User: What surface does this antibody Fv cover on its target, a bacterial cupin type-2 domain-containing protein?

Target: MKILLKSVILFCMCISFQTINAQDKTYTIEDCVNTFSKDEAIPTKVGYQYWFADKDFLDGRTLKLSVVAPGKSTHAPHQHHEDEFFYVLEGTAKFYLNGKEVVVEANTSLYCPPNSMHGISNAGAIELKYLVIKKYEKQ

Starting design: VH: QVELVQSGAEVKKPGESLKISCKGSGYRFGRRSVGWVRQAPGKGLEWMGIIAMLFSVTRYSPSFQGQVTISADKSISTAYLQWSSLKASDTAMYYCATSRLSSQPLDYWGQGTLVTVSS VL: DIALTQPASVSGSPGQSITISCTGTSSDIEELDSVSWYQQHPGKAPKLMIYDEDLRPSGVSNRFSGSKSGNTASLTISGLQAEDEADYYCSSYNEDREIKVFGGGTKLTVL

Predicted complex (target, then binder):
Amino acid sequence: MKILLKSVILFCMCISFQTINAQDKTYTIEDCVNTFSKDEAIPTKVGYQYWFADKDFLDGRTLKLSVVAPGKSTHAPHQHHEDEFFYVLEGTAKFYLNGKEVVVEANTSLYCPPNSMHGISNAGAIELKYLVIKKYEKQ
Amino acid sequence: QVELVQSGAEVKKPGESLKISCKGSGYRFGRRSVGWVRQAPGKGLEWMGIIAMLFSVTRYSPSFQGQVTISADKSISTAYLQWSSLKASDTAMYYCATSRLSSQPLDYWGQGTLVTVSS
Amino acid sequence: DIALTQPASVSGSPGQSITISCTGTSSDIEELDSVSWYQQHPGKAPKLMIYDEDLRPSGVSNRFSGSKSGNTASLTISGLQAEDEADYYCSSYNEDREIKVFGGGTKLTVL
Repeated sequence: MKILLKSVILFCMCISFQTINAQDKTYTIEDCVNTFSKDEAIPTKVGYQYWFADKDFLDGRTLKLSVVAPGKSTHAPHQHHEDEFFYVLEGTAKFYLNGKEVVVEANTSLYCPPNSMHGISNAGAIELKYLVIKKYEKQ
Repeated sequence: QVELVQSGAEVKKPGESLKISCKGSGYRFGRRSVGWVRQAPGKGLEWMGIIAMLFSVTRYSPSFQGQVTISADKSISTAYLQWSSLKASDTAMYYCATSRLSSQPLDYWGQGTLVTVSS
Repeated sequence: DIALTQPASVSGSPGQSITISCTGTSSDIEELDSVSWYQQHPGKAPKLMIYDEDLRPSGVSNRFSGSKSGNTASLTISGLQAEDEADYYCSSYNEDREIKVFGGGTKLTVL
């Protein structure tokens, strides 16, 4: 009797796993490829940005390119619940995290923990290009 | 160059259905949003809603939620605005416009589609 | 509800500067969802003139400028010309509700 009940529970879990894959969205390879285009970039006061995946992307996952002029930043250090990564593609970044700073070069990943006071600015003489990888909380 | 071309003017009776179209060219249609804006005769602009094309995510103004359907067919670069049952109060000019993101301004506009609903 | 209030009309003479105001009933025009401005001539589609508070799209004359102070945004047209006679709408994005709203519009008359 106890063995039969355990077998039924395991079988139901397998069935439930298969139903999760029934999300009715079709993705083409073209939908999954986004090549940067300057014509579609959004000008900012300090440079420009380009959203490879924006806030309308499914469940709030985003991937953004930020380009920032020497000595500038998009904003002062700030705080939010969502964590995020910066990835430096080109130039020199000054990363601020909870009262400490470090200057880094290209090919560097920078992690902003949840609720941290964090920021990034251009510490170099050329444009700073970095990715912002963040998931916004959905309602 | 970005261009939005809307379907022609419509004359309809109350209770009839209608689907008007907005065809985009000169940009990556699947990477932008298309918004719909109503302008009743002699009145101001009213934001109706928007569709983000990549995965067809729609948002509606509370005033238009349940009153219209916004949709798209990416294979022909076309967005749609649709009524299941027109009212005389639906008489208006309807503009489509595109934006880089749903939160961004409407930077390119179609020529408008005049919809007249009368007995 | 979020509302943007504009004067119904403004007027000016050629060569003067005029300012059109846009006042929110909440803080939506003070945040990252910045105010934009649209010009509409009779029988024509609206045209984006100002976005993100004070930026101009390519091809928009520098006679058009925008600003924001508190919950009020402003469009200023310097060196007023006859072709500036049109309706002007402000718009903002409400981040919390993820919707756009338009102001009621302002008719500019050039005398």

Advisor: It covers a largely acidic patch of short helices, loops and a strand. Target D31, E40, D54 and D56 lie among hydrophobic I42, W51 and F57 and face the heavy chain, while the light chain reaches target K45 and K55. Numbering runs sequentially along each chain, not by an antibody scheme. Every structure and outcome here rests on a computed assessment of the interface, not on measurement.

User: What does light E98Q do in the first trial?

Advisor: This CDR-L3 glutamate has no stable contact with the target. Predicted binding is essentially unchanged, so the edit is not kept. The glutamine only grazes target D56, suggesting a peripheral position.

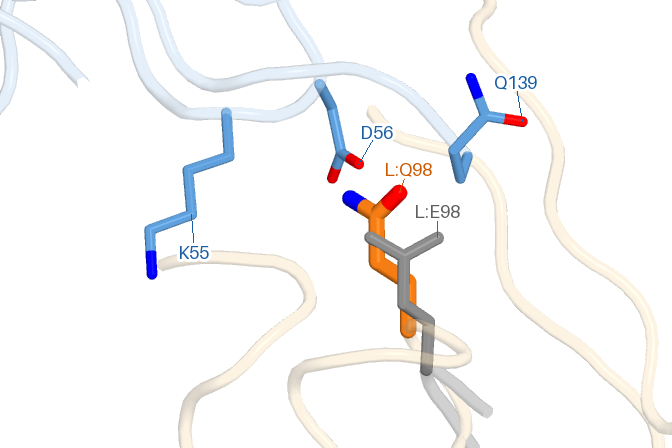
Light E98Q near target K55, D56 and Q139, with the old side chain gray, the new one orange and target residues blue. Each close-up shows one of several predicted models, with close polar atoms joined by dashes; the text goes by what most predictions agree on, which may be fewer bonds.

User: And heavy R28Y?

Advisor: In CDR-H1, this arginine forms a salt bridge with target E40 and a hydrogen bond with target Y50. The variant underperforms the start in silico and is dropped. The tyrosine cannot be placed reliably, so lost charge pairing is only a plausible explanation.

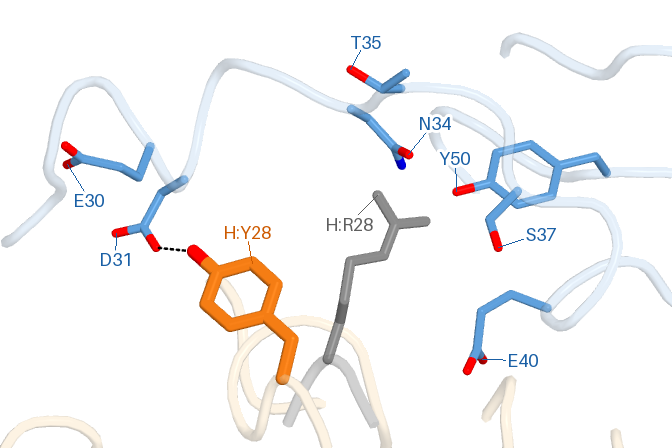
Heavy R28Y with target N34, E40 and Y50.

User: What about heavy S102L?

Advisor: This CDR-H3 serine hydrogen-bonds to target D56. Leucine is predicted to weaken binding greatly, so serine stays. The new geometry is uncertain, but a larger, nonpolar group may not fit beside the aspartate.

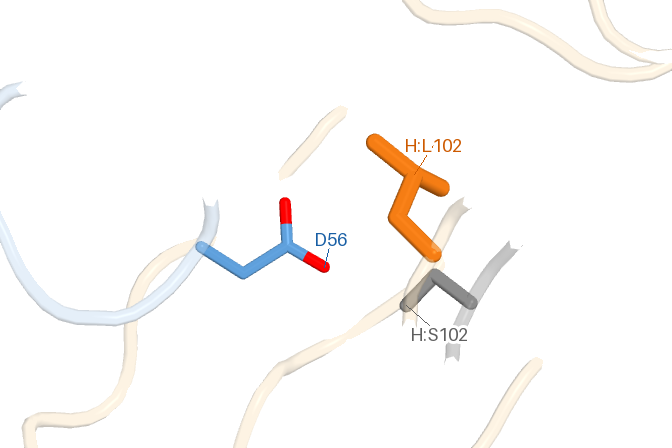
Heavy S102L with target D56.

User: How does heavy R28I+S102M fare?

Advisor: It replaces the same two residues, which contact target E40, Y50 and D56. The pair underperforms by a wide margin in silico and is discarded. Neither new side chain has a dependable placement. Their effects cannot be separated, though the result agrees with the earlier edits at both positions.

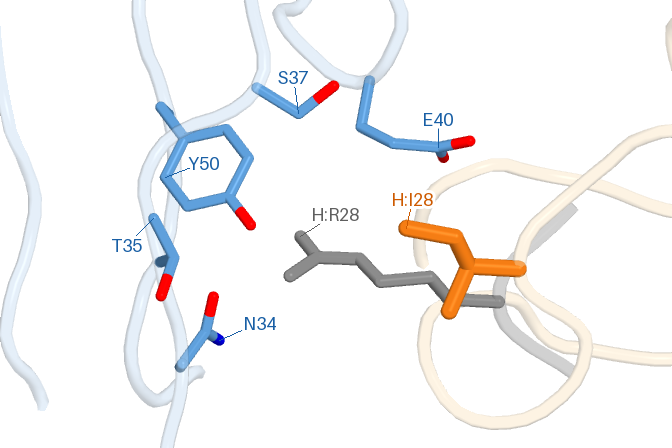
Heavy R28I with target N34, E40 and Y50.

User: What happens with heavy R100K?

Advisor: This CDR-H3 arginine hydrogen-bonds to the backbone of target A41 and rests against target I42. Lysine is predicted to strengthen binding, giving a new best design so far. It keeps both contacts, and both it and heavy R32 now lie against target E40. The shorter cation probably fits this acidic stretch more comfortably.

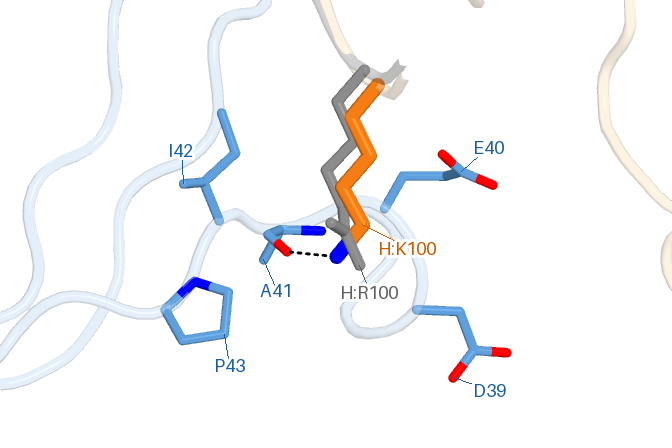
Heavy R100K with target E40, A41 and I42.

User: On that background, what about heavy F55V+R59N?

Advisor: Both are in CDR-H2. The phenylalanine touches target Y27, D31 and F57, while the arginine pairs with target D56 but lies near the like-charged target K138. The variant underperforms the best design so far in silico and is set aside. Valine retains the two aromatic contacts, and asparagine hardly reaches target D56. The lost salt bridge may matter, but neither edit is tested alone.

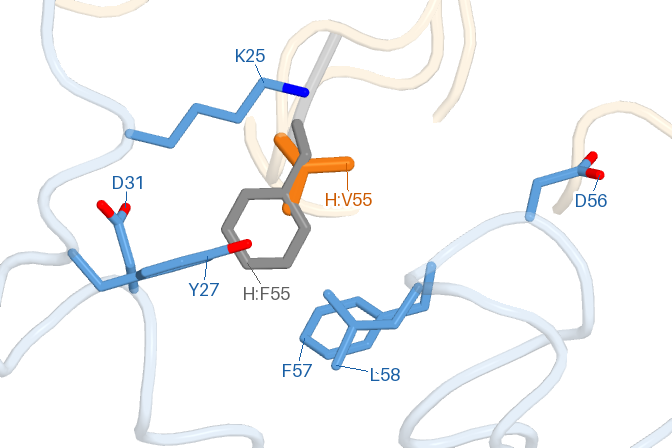
Heavy F55V with target Y27, D31 and F57.

User: And heavy K100L?

Advisor: The lysine lies against target E40 and I42 and bonds to the backbone of target A41. Leucine is predicted to weaken binding and is not kept. It preserves the packing but loses the hydrogen bond, and heavy R28 replaces heavy R32 as the partner of target E40. Packing alone seems insufficient here.

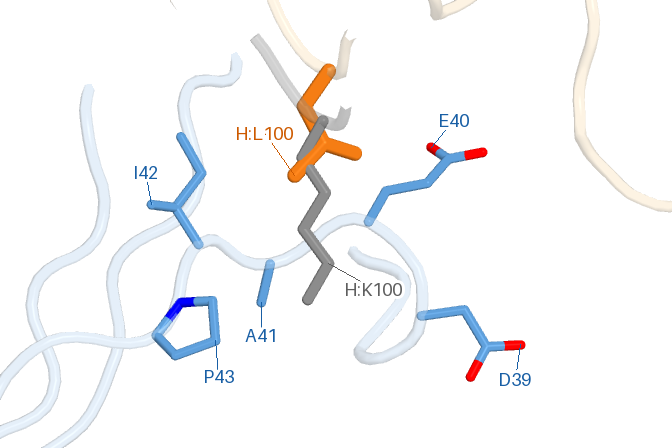
Heavy K100L with target E40, A41 and I42.

User: What does heavy G30R do?

Advisor: This CDR-H1 glycine makes no lasting target contact. The arginine variant outperforms in silico and becomes the best design so far. It adds a salt bridge to target D31, which likely helps by matching an acidic residue from a previously unused position.

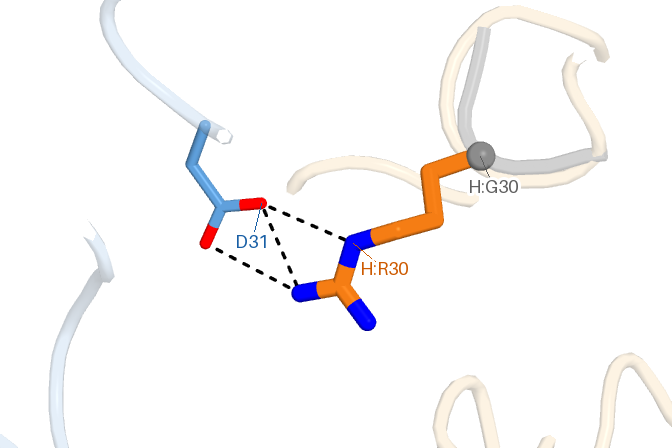
Heavy G30R with target D31.

User: How about heavy Q104M?

Advisor: The glutamine, in CDR-H3, leans on target I42. Methionine underperforms in silico, so glutamine remains. The new side chain touches the same residue, while the salt bridge to target E40 shifts from heavy R32 to heavy R28. These contacts do not clearly explain the loss.

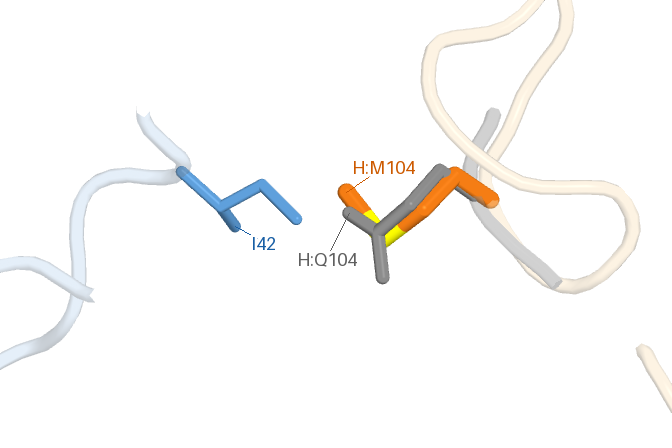
Heavy Q104M with target I42.

User: And light D54L?

Advisor: This CDR-L2 aspartate forms a salt bridge with target K45. The variant performs about equally in silico and is not adopted. Leucine lies against that lysine and light L55 meets target T44, while light D52 loses a backbone hydrogen bond with target K45. The added packing may offset the lost polar contacts.

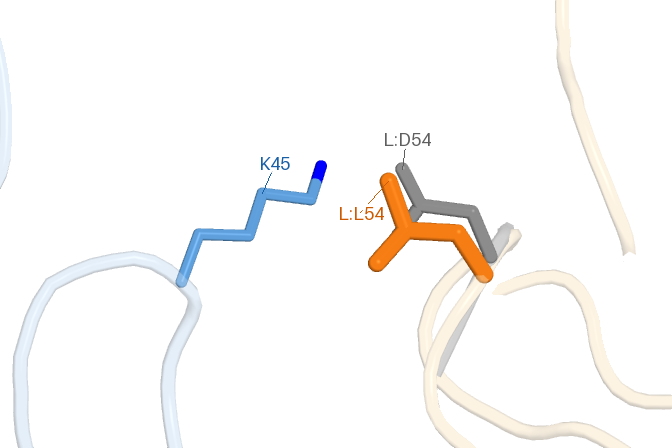
Light D54L with target K45.

User: What comes of heavy R31M?

Advisor: This CDR-H1 arginine hydrogen-bonds to the backbone of target E30, D31 and V33 and rests on target N34. The edit is predicted to weaken binding and is dropped. Methionine keeps only the contact with target N34, and light D52 loses its hold on target K45. The likely cause is that methionine's side chain cannot donate hydrogen bonds to backbone carbonyls.

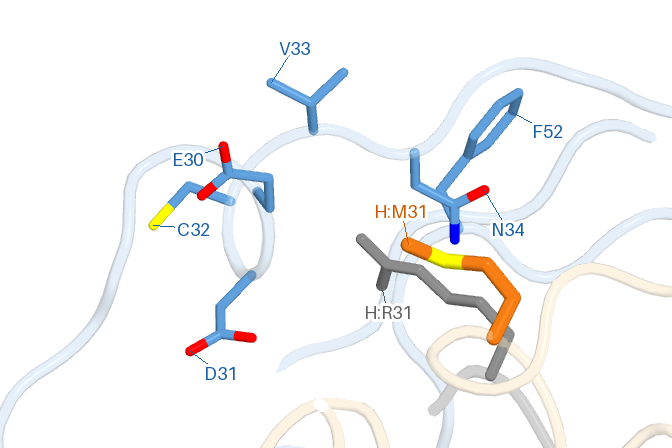
Heavy R31M with target E30, D31, V33 and N34.

User: What about heavy K100P?

Advisor: Here the lysine runs along target E40, A41 and I42, making its backbone hydrogen bond. Proline underperforms in silico, so lysine stays. It touches only target I42, and target E40 again trades heavy R32 for heavy R28. The missing charge and donor probably matter, and the ring may also constrain the loop.

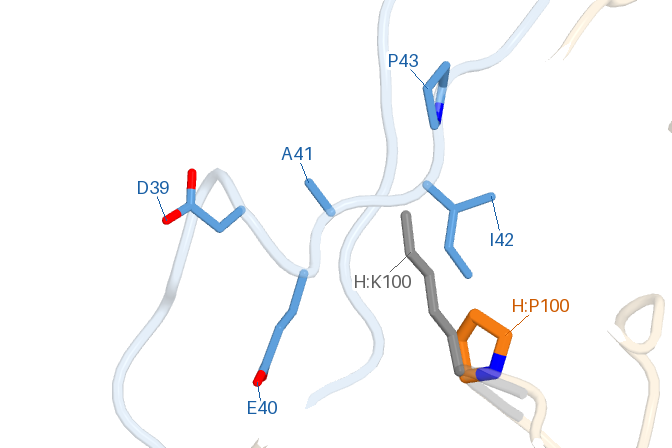
Heavy K100P with target E40, A41 and I42.

User: And heavy L101W?

Advisor: This CDR-H3 leucine nestles among target I42, W51 and D54. Tryptophan is predicted to weaken binding sharply and is rejected. No trustworthy placement emerges for it, but its double ring may be too large for the space.

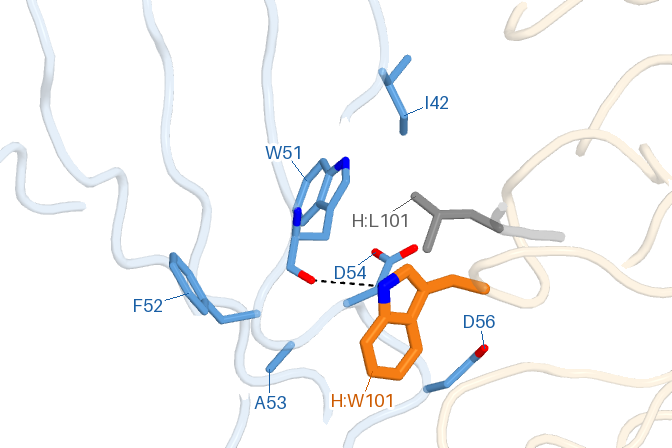
Heavy L101W with target I42, W51 and D54.

User: How does heavy S33Y+F55S fare?

Advisor: The CDR-H1 serine has no consistent target contact, and the CDR-H2 phenylalanine now touches only target F57. In silico, the pair outperforms the best design so far and is carried forward. Tyrosine packs against and hydrogen-bonds to target D54 and D56, while the new serine bonds to the backbone of target D56. Heavy R28 also gains contacts with target N34 and S37. In exchange, heavy A52 and S102 lose their contacts with target D56, and light E95 loses its salt bridge to target K55. The new hydroxyls plausibly suit this acidic spot, though neither edit can be credited alone.

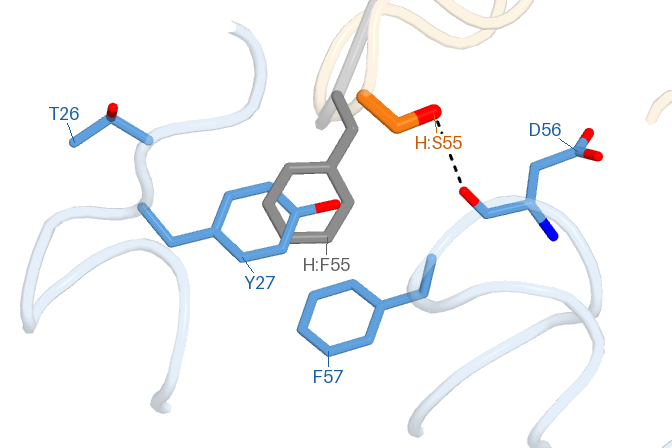
Heavy F55S with target Y27, D56 and F57.

User: What does heavy L101F do there?

Advisor: The leucine still sits among target I42, W51 and D54. Phenylalanine underperforms in silico and is not kept. It touches only target D54, and heavy Y33 loses its packing against both aspartates. As with tryptophan, an aromatic ring appears to fit poorly.

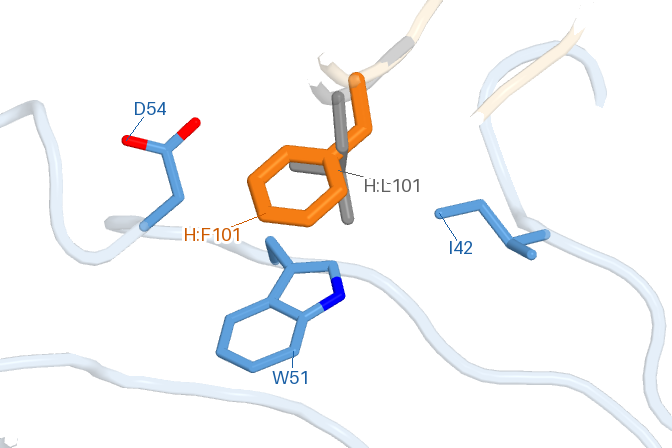
Heavy L101F with target I42, W51 and D54.

User: And heavy K100F?

Advisor: The lysine now bonds to the backbone of target D39 and A41 while lying against target E40 and I42. This edit is predicted to weaken binding and is discarded. The ring contacts only target E40, and heavy R28 and R31 lose contacts, although the latter gains a bond to the backbone of target F52. A bulky group without a donor probably disturbs the surrounding network.

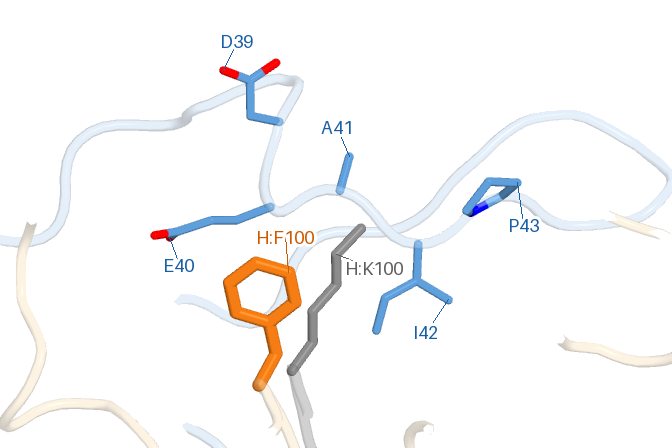
Heavy K100F with target D39, E40, A41 and I42.

User: What about heavy K100N?

Advisor: It replaces the same lysine, with the same contacts from target D39 to I42. Asparagine underperforms in silico, leaving lysine in place. It touches only target I42, so polarity without length or positive charge appears inadequate.

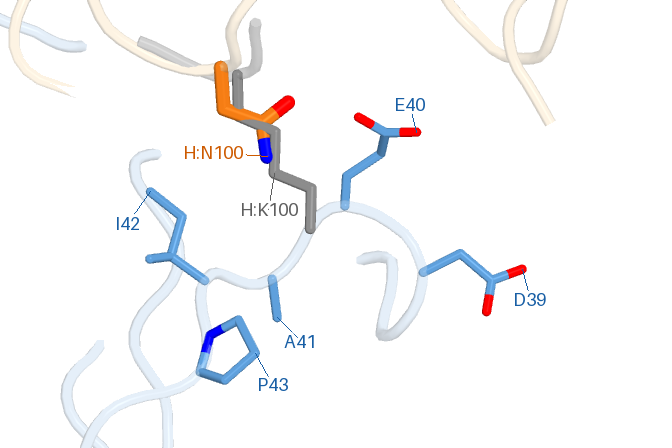
Heavy K100N with target D39, E40, A41 and I42.

User: Which design ranks highest overall?

Advisor: The one carrying heavy G30R+S33Y+F55S+R100K, with the light chain unchanged. It far outperforms the start in silico, and its interface is predicted with confidence.

Final design: VH: QVELVQSGAEVKKPGESLKISCKGSGYRFRRRYVGWVRQAPGKGLEWMGIIAMLSSVTRYSPSFQGQVTISADKSISTAYLQWSSLKASDTAMYYCATSKLSSQPLDYWGQGTLVTVSS VL: DIALTQPASVSGSPGQSITISCTGTSSDIEELDSVSWYQQHPGKAPKLMIYDEDLRPSGVSNRFSGSKSGNTASLTISGLQAEDEADYYCSSYNEDREIKVFGGGTKLTVL

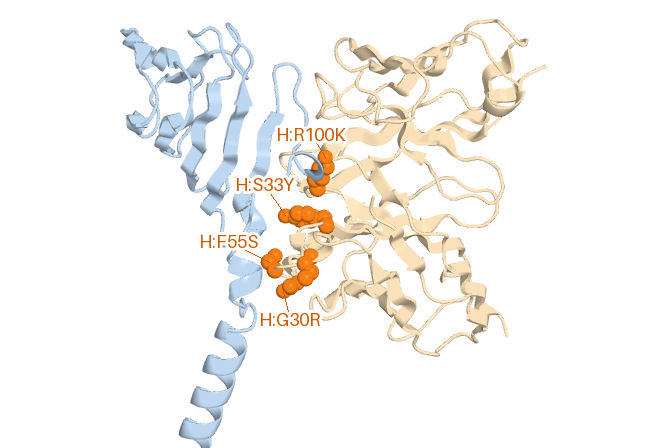
The whole final complex, with the target pale blue, the binder pale orange and side chains that differ from the start as orange spheres.

User: What does this target want from a binder?

Advisor: The predictions favor positive charges and hydrogen-bond donors across its acidic face. Heavy R30 and framework K74 pair with target D31, heavy R32 with target E40, and heavy R59 with target D56. Heavy R28, R31 and K100 use long side chains to reach the target backbone, with lysine the best of the residues tried at heavy position 100. Around target D54 and D56, heavy Y33 and S55 are favored as a pair, and heavy L101 supplies a medium-sized aliphatic contact with target I42 and W51.

The predictions disfavor uncharged replacements at heavy positions 28, 31 and 100, aromatic rings at heavy 101, larger nonpolar groups at heavy 102, and methionine in place of heavy Q104. The two light-chain edits make little computed difference, consistent with the heavy chain carrying the interface.